Mutations in a nanobody against a PilZ domain-containing protein

The starting design was a nanobody that rested its CDR2 and CDR3 loops on the strands of a PilZ domain-containing protein from an Acidobacteriota bacterium. Nothing was tested at the bench; all structures and effects on binding are computed predictions. Residues are numbered sequentially along each chain, not by an antibody scheme.

Target sequence: MQLPEYGEWNDPISTRRSKRIETDVLIEVRGEDFAYAGETVRVSLHGALIRTSAPLQLGTPVTVYVHRTGKSAQAHIVSVVHDTGSRYGIELDHPSNIWGVTATPVDWKVC

Starting nanobody: DVQLQASGGGSVQAGGSLRLSCVASQNVFSTGAAGWYRQVPGSQRERVALIYSRKIEYAGSVEGRFTISRDNAKNSIYLQMNNLKPEDSAVYYCRALVRRDYWGQGTQVTVSS

A model of the two together, with the target as the first chain:
Amino acid sequence: MQLPEYGEWNDPISTRRSKRIETDVLIEVRGEDFAYAGETVRVSLHGALIRTSAPLQLGTPVTVYVHRTGKSAQAHIVSVVHDTGSRYGIELDHPSNIWGVTATPVDWKVC
Amino acid sequence: DVQLQASGGGSVQAGGSLRLSCVASQNVFSTGAAGWYRQVPGSQRERVALIYSRKIEYAGSVEGRFTISRDNAKNSIYLQMNNLKPEDSAVYYCRALVRRDYWGQGTQVTVSS
């Protein structure tokens, strides 16, 4: 087994290339004709698990705006976790630390 | 549709306090994000305070001086503004985000030296 002591941490659910950090960050999730509030459950350089009342479907393109940082990014829905929990996995179109995580894991360095 | 009515602005000396209120015509503050924003002429509207679920976020310039609160029974949010400074002078707008943006009409706050 390849030991990841030098490399990135992969998320077993999404084969993600970056470690996920549990953090509750307030967001807005916007589509062409909708805008909803939400919050993150955990984040990575490549995406997030979010909670929102927005009725999102797999593949839906969204703009995610992060209140803490004022940053926005394009994303899309890659998983729907709970019917009653309204939780969604999202993947950023371009990896970015829009979340405001300051003590970032080593594998969050994208230059 | 949904109407937000802001009130409580006025003129005050530096170091003073004001309490802003925003009443919604429907229950939009319990299920969405709610907040206060402010704008001076010639500038973009900026976030002052935001509440969603159980989490509150403040702009750094007001943290420790301003407190947002919510009363769902009255369909209202409030902004308690203490130790006011001249740079806090602005039109203050309340906001609700539930399926779309709803904005109040604004209330003027003027802080004199």

In CDR2, Tyr52 lay across target Leu26, Ala37, Gly38 and Glu39, with Lys55 and Glu57 also against Leu26, and Leu50 against target His67. In CDR3, Leu97 covered target Glu28 and Ala35 through Ala37, while Arg99 and Arg100 made backbone hydrogen bonds to target Ala35. Binder Arg95 and Asp101 formed salt bridges with target Glu28 and Arg30, respectively.

The first design changed Lys55 to Phe in CDR2 and was predicted to be neutral for binding. Like the lysine, the ring lay against target Asp24 and Leu26. It also reached target Glu39, and binder Arg54 gained a salt bridge with Asp24. These additions brought no clear benefit, so the starting design remained the running best.

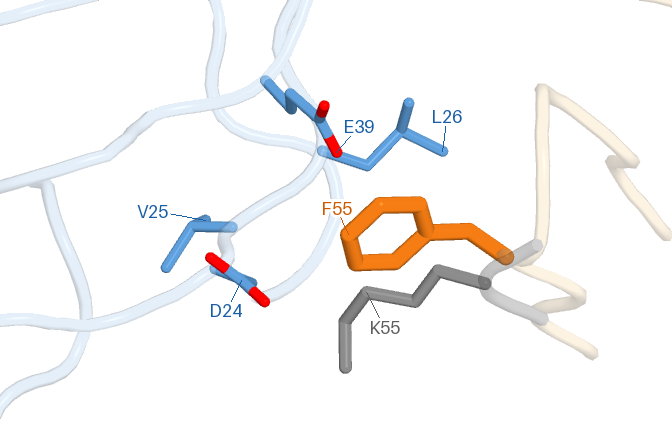
Lys55 to Phe beside target Asp24, Leu26 and Glu39, with the old side chain in gray, the new one in orange and target residues in blue. Throughout, dashed lines are the polar contacts of just the one model drawn; only those that persist from model to model count as bonds in the text.

With Val98 to Trp in CDR3, one would expect tighter binding than with the running best. Valine had only grazed target Ala35, whereas the larger indole settled against target Tyr36 and Ser53. Covering this surface probably outweighed the loss of the backbone hydrogen bond from binder Arg100 to Ala35. The mutation was carried forward.

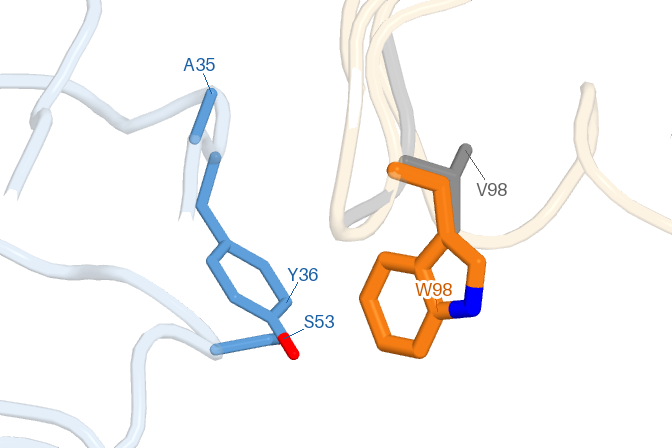
Val98 to Trp with target Ala35, Tyr36 and Ser53.

The Arg100 to Asp design underperformed the running best in the predictions. Arginine at this CDR3 position now made only glancing contact with target Ala35, and aspartate restored the backbone hydrogen bond. The contacts did not explain the decline, although reversing the charge facing an acid-rich surface may have contributed.

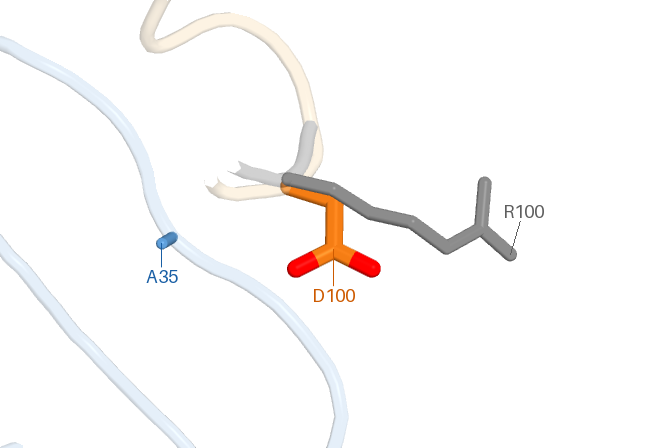
Arg100 to Asp with target Ala35.

Changing Arg99 to Ser in CDR3 was computed to leave binding about the same. Serine kept the backbone hydrogen bond to target Ala35 and the contact with Tyr36, suggesting that neither needed a long, charged side chain. Elsewhere, binder Arg100 regained its bond to Ala35, Lys55 left target Asp24, and Arg54 approached the like-charged target Arg51. The running best kept Arg99.

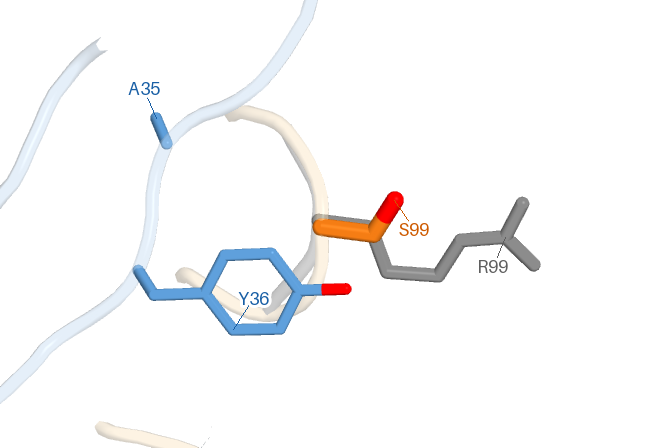
Arg99 to Ser with target Ala35 and Tyr36.

The Arg99 to Leu variant would be expected to bind more weakly than the running best. Its contacts with target Ala35 and Tyr36 were the same as arginine's and offered no explanation. Since serine was tolerated, the site may have suited a polar side chain better than a hydrophobic one.

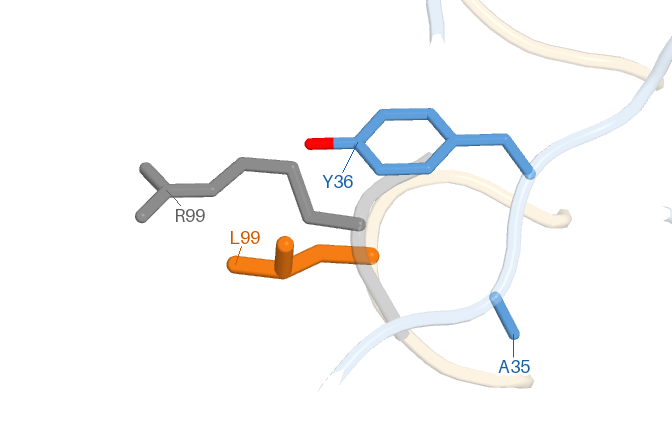
Arg99 to Leu with target Ala35 and Tyr36.

Replacing Arg95 with Lys in CDR3 gave a design that fell behind the running best in predicted binding. Lysine preserved both the salt bridge to target Glu28 and the proximity to target Arg30, and binder Arg100 recovered its backbone bond to Ala35. However, binder Asp101 now sat close to Glu28, and repulsion between these acids may have been the cost.

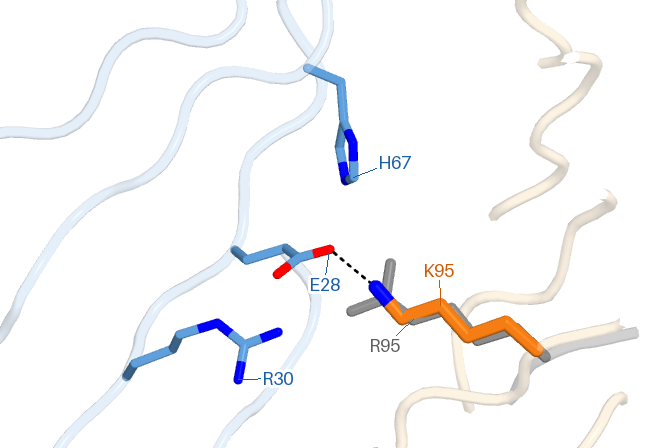
Arg95 to Lys with target Glu28, Arg30 and His67.

The Glu57 to Asp change in CDR2 had no clear effect on predicted binding. Glutamate had rested against target Leu26, which the shorter aspartate only brushed. That contact apparently contributed little, and the running best was unchanged.

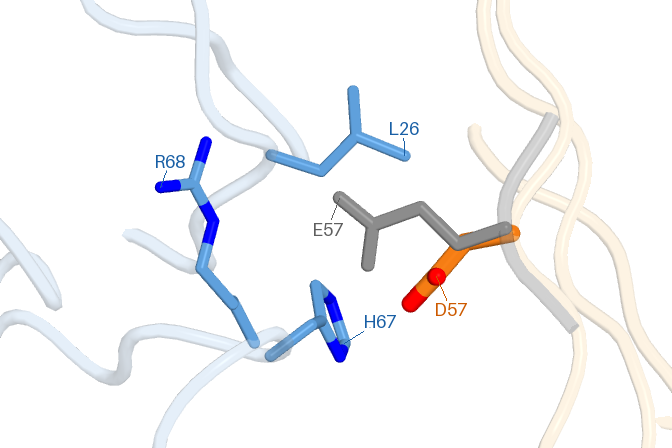
Glu57 to Asp with target Leu26, His67 and Arg68.

For Tyr52 to Asn, one would expect weaker binding than for the running best. The tyrosine ring had covered target Leu26, Ala37 and Gly38, but the small, polar amide scarcely reached Leu26 and Glu39. Binder Arg54 gained a salt bridge to Glu39 while nearing target Arg51, and Lys55 lost target Asp24. The new ion pair apparently could not replace the ring's nonpolar packing.

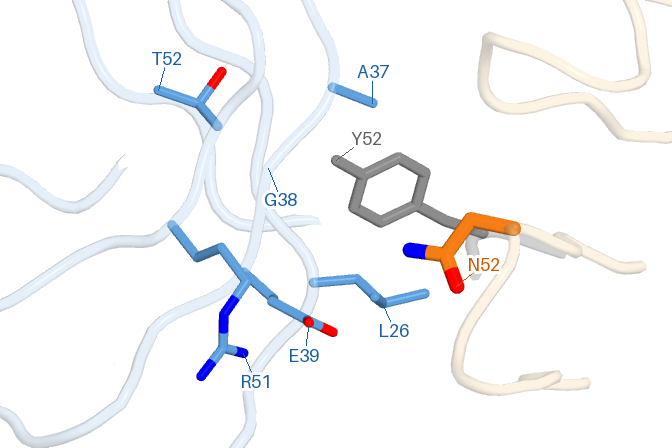
Tyr52 to Asn with target Leu26, Ala37, Gly38 and Glu39.

The Arg99 to Tyr design was predicted to underperform the running best. Tyrosine retained the contacts with target Ala35 and Tyr36 and added Phe34. In CDR2, Arg54 again paired with target Glu39 near Arg51, and Lys55 left Asp24. The cause was unclear, but together with leucine the result suggested that bulky, largely nonpolar groups fitted poorly at position 99.

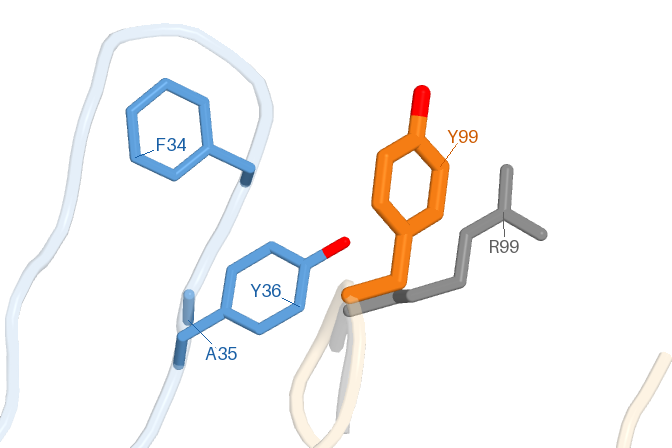
Arg99 to Tyr with target Phe34, Ala35 and Tyr36.

The Arg100 to Asn mutation hurt predicted binding. Like aspartate, asparagine turned a marginal contact with target Ala35 into a backbone hydrogen bond. Because this replacement was uncharged, an added negative charge could not account for both declines. Arginine's length or positive charge may have mattered in a way the contacts did not reveal.

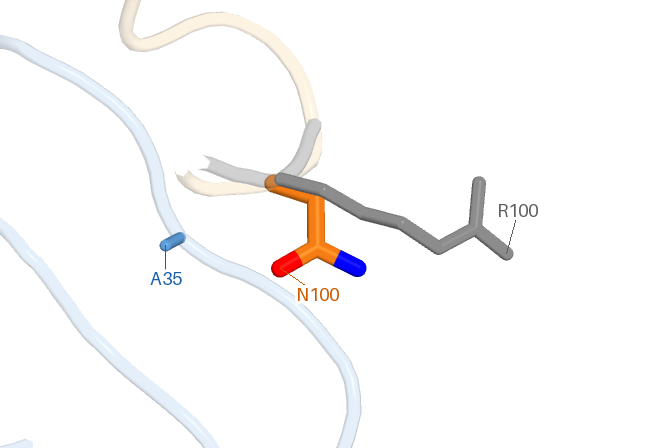
Arg100 to Asn with target Ala35.

One would expect the Tyr52 to Arg variant to bind far more weakly than the running best. The nanobody could no longer be placed on the target with confidence, so its new contacts were unknown. A flexible, charged side chain was probably a poor substitute for a flat ring over target Leu26, Ala37 and Gly38.

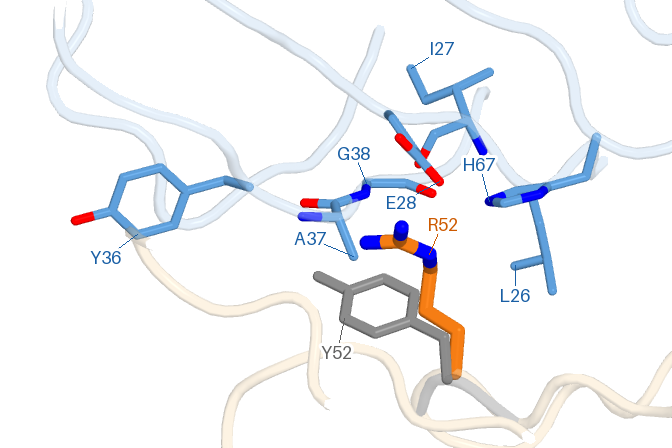
Tyr52 to Arg, laid onto the earlier design's pose, with target Leu26, Ala37 and Gly38.

The Leu97 to Gln design, altered in CDR3, fell far short of the running best in predicted binding. Leucine had sat against target Glu28, Ala35, Tyr36 and Ala37, while the glutamine variant yielded no reliable binding arrangement. As the two side chains are broadly similar in size, the likely problem was burying a polar amide on a patch suited to hydrocarbon.

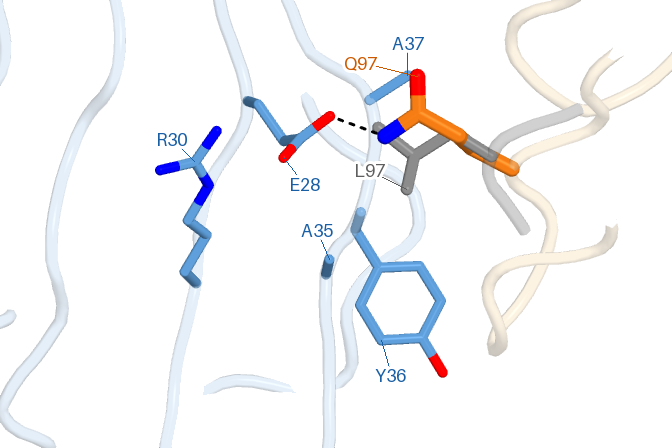
Leu97 to Gln with target Glu28, Ala35, Tyr36 and Ala37.

Changing binder Ser53 to Arg in CDR2 was predicted to help binding. Serine had made no lasting contact, whereas arginine reached target Glu39 and formed a salt bridge, despite the nearby target Arg51. Binder Arg100 also recovered its backbone bond to Ala35. The added ion pair plausibly explained the gain, and this design, carrying Trp98 and Arg53, became the running best.

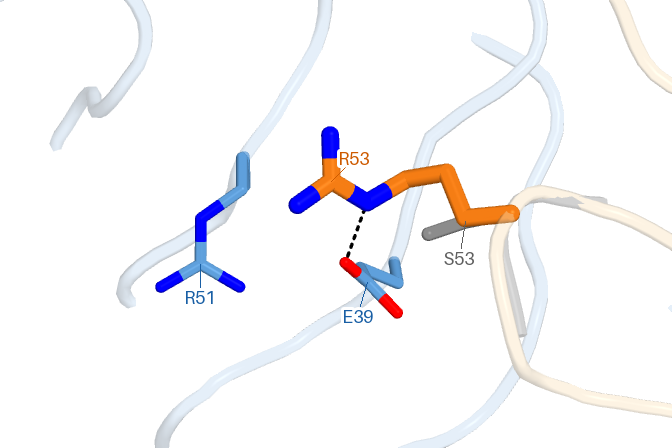
Binder Ser53 to Arg with target Glu39 and Arg51.

The Ala33 to Leu variant, altered in CDR1, would be expected to bind more tightly than the running best. Alanine had only skimmed target Ala37, but leucine extended to target Leu26. Binder Lys55 gave up its contact with Leu26, and Arg100 lost its backbone bond again. Leucine was probably the better partner for this hydrophobic spot, and it was carried forward with Arg53 and Trp98.

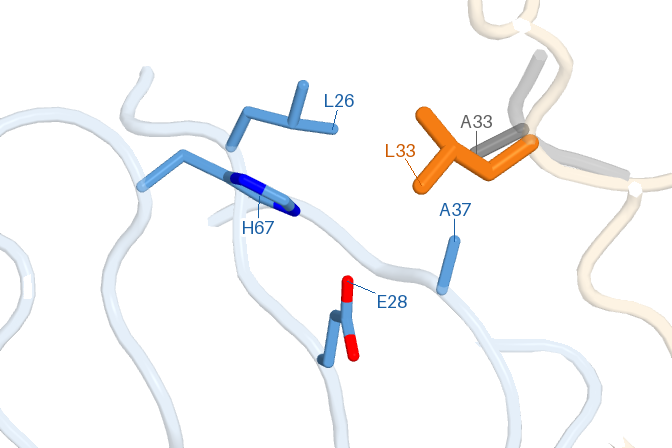
Ala33 to Leu with target Leu26, Glu28, Ala37 and His67.

The Arg95 to Tyr design roughly matched the running best in the predictions and was not adopted. Tyrosine made only faint contact with target Glu28 and Arg30, and binder Lys55 returned to Leu26. Losing the salt bridge to Glu28 may have been offset by relieving repulsion from Arg30. Lysine, which had kept both interactions, had brought no such relief.

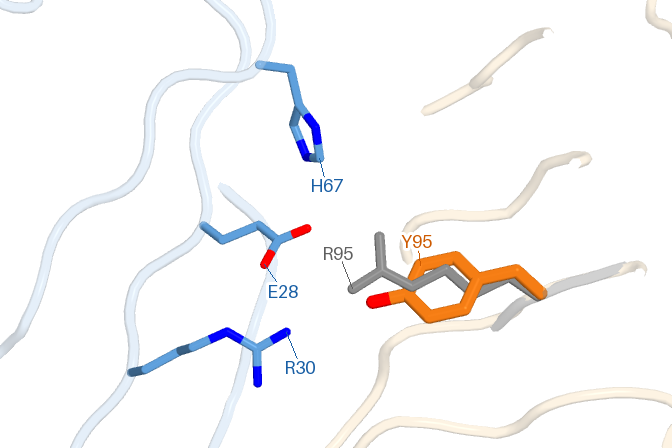
Arg95 to Tyr with target Glu28, Arg30 and His67.

The Tyr52 to Phe change was computed to be neutral for binding. Phenylalanine covered target Leu26, Ala37 and Gly38 just as tyrosine had, suggesting that the ring did the work and the hydroxyl was dispensable. The running best kept Tyr52.

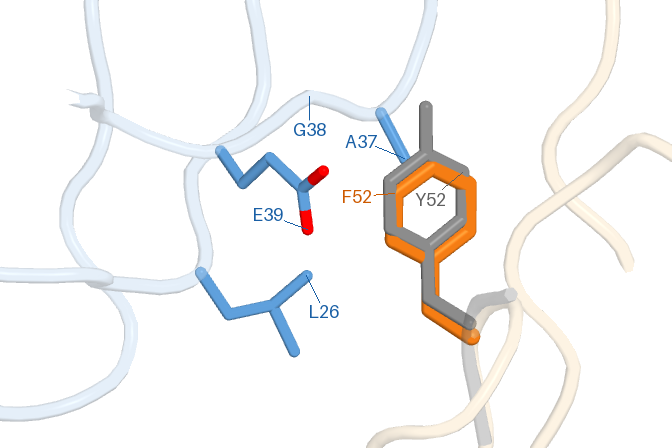
Tyr52 to Phe with target Leu26, Ala37, Gly38 and Glu39.

With Leu33 to Trp, one would expect much weaker binding than with the running best. The indole gave up leucine's contact with target Leu26 and lay against Glu28, Ala37 and His67 instead. Binder Lys55 regained Leu26, but Trp98 came away from target Tyr36. Tryptophan was probably too large for this site and disturbed packing elsewhere.

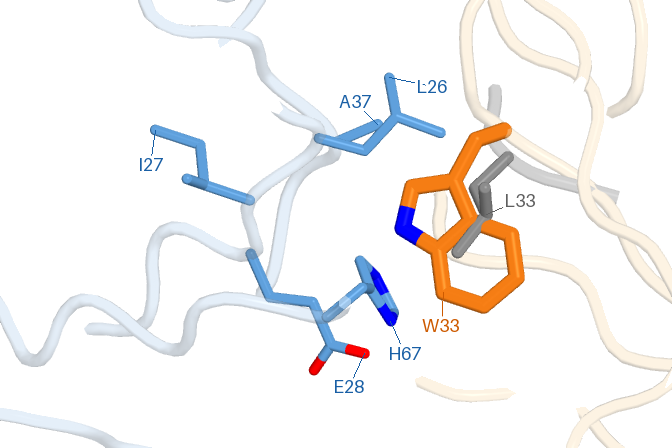
Leu33 to Trp with target Leu26, Glu28, Ala37 and His67.

The Tyr52 to Val design trailed the running best in predicted binding. Valine still touched target Leu26 and Ala37 but missed Gly38. Binder Leu33 and Leu50 lost Leu26, which Lys55 picked up, and Leu97 lost Ala37. Hydrophobicity alone seemed insufficient, perhaps because the broad ring also supported the packing of its neighbors.

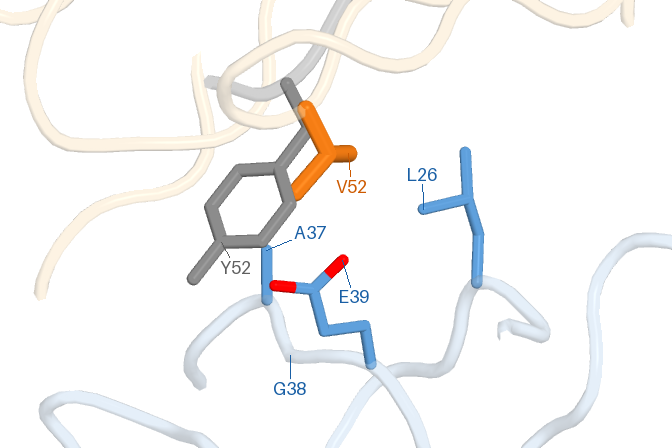
Tyr52 to Val with target Leu26, Ala37, Gly38 and Glu39.

The best design overall combined Ala33 to Leu, Ser53 to Arg and Val98 to Trp. It had a confidently modelled interface and was predicted to bind far better than the starting design.

Final nanobody: DVQLQASGGGSVQAGGSLRLSCVASQNVFSTGLAGWYRQVPGSQRERVALIYRRKIEYAGSVEGRFTISRDNAKNSIYLQMNNLKPEDSAVYYCRALWRRDYWGQGTQVTVSS

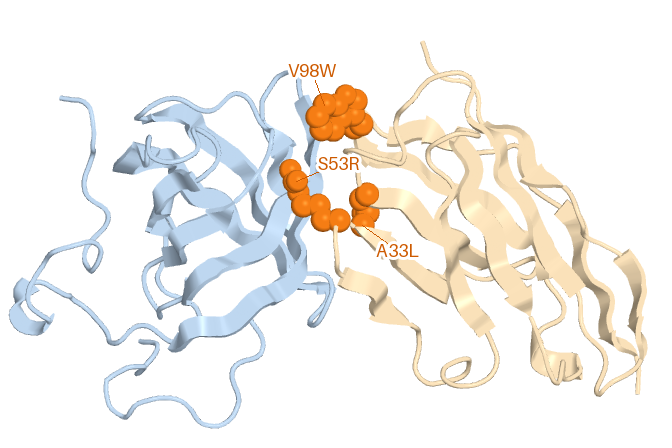
The final complex, with the target in pale blue, the binder in pale orange and the side chains that differ from the start as orange spheres.

The predictions favored a binder that covered the target's strand surface with well-fitted nonpolar groups. Over target Leu26, Ala37 and Gly38, this meant an aromatic ring, Tyr or Phe, at binder position 52, with a medium-sized leucine at position 33 also meeting Leu26. The stretch from target Ala35 to Ala37 called for leucine at binder position 97, and target Tyr36 and Ser53 for tryptophan at position 98. Position 99 supplied a backbone hydrogen bond to target Ala35 and did best with Arg or Ser.

Around this core, the predictions preferred arginine at binder positions 53 and 100, although the salt bridge from Arg53 to target Glu39 was not among the final design's steady contacts. Binder Asp101 remained paired with target Arg30 but was never varied, and positions 55 and 57 tolerated the replacements tried. The changes to avoid were small or charged residues at position 52, a polar amide at 97, tryptophan at 33, Leu or Tyr at 99, lysine at 95, and Asp or Asn at 100.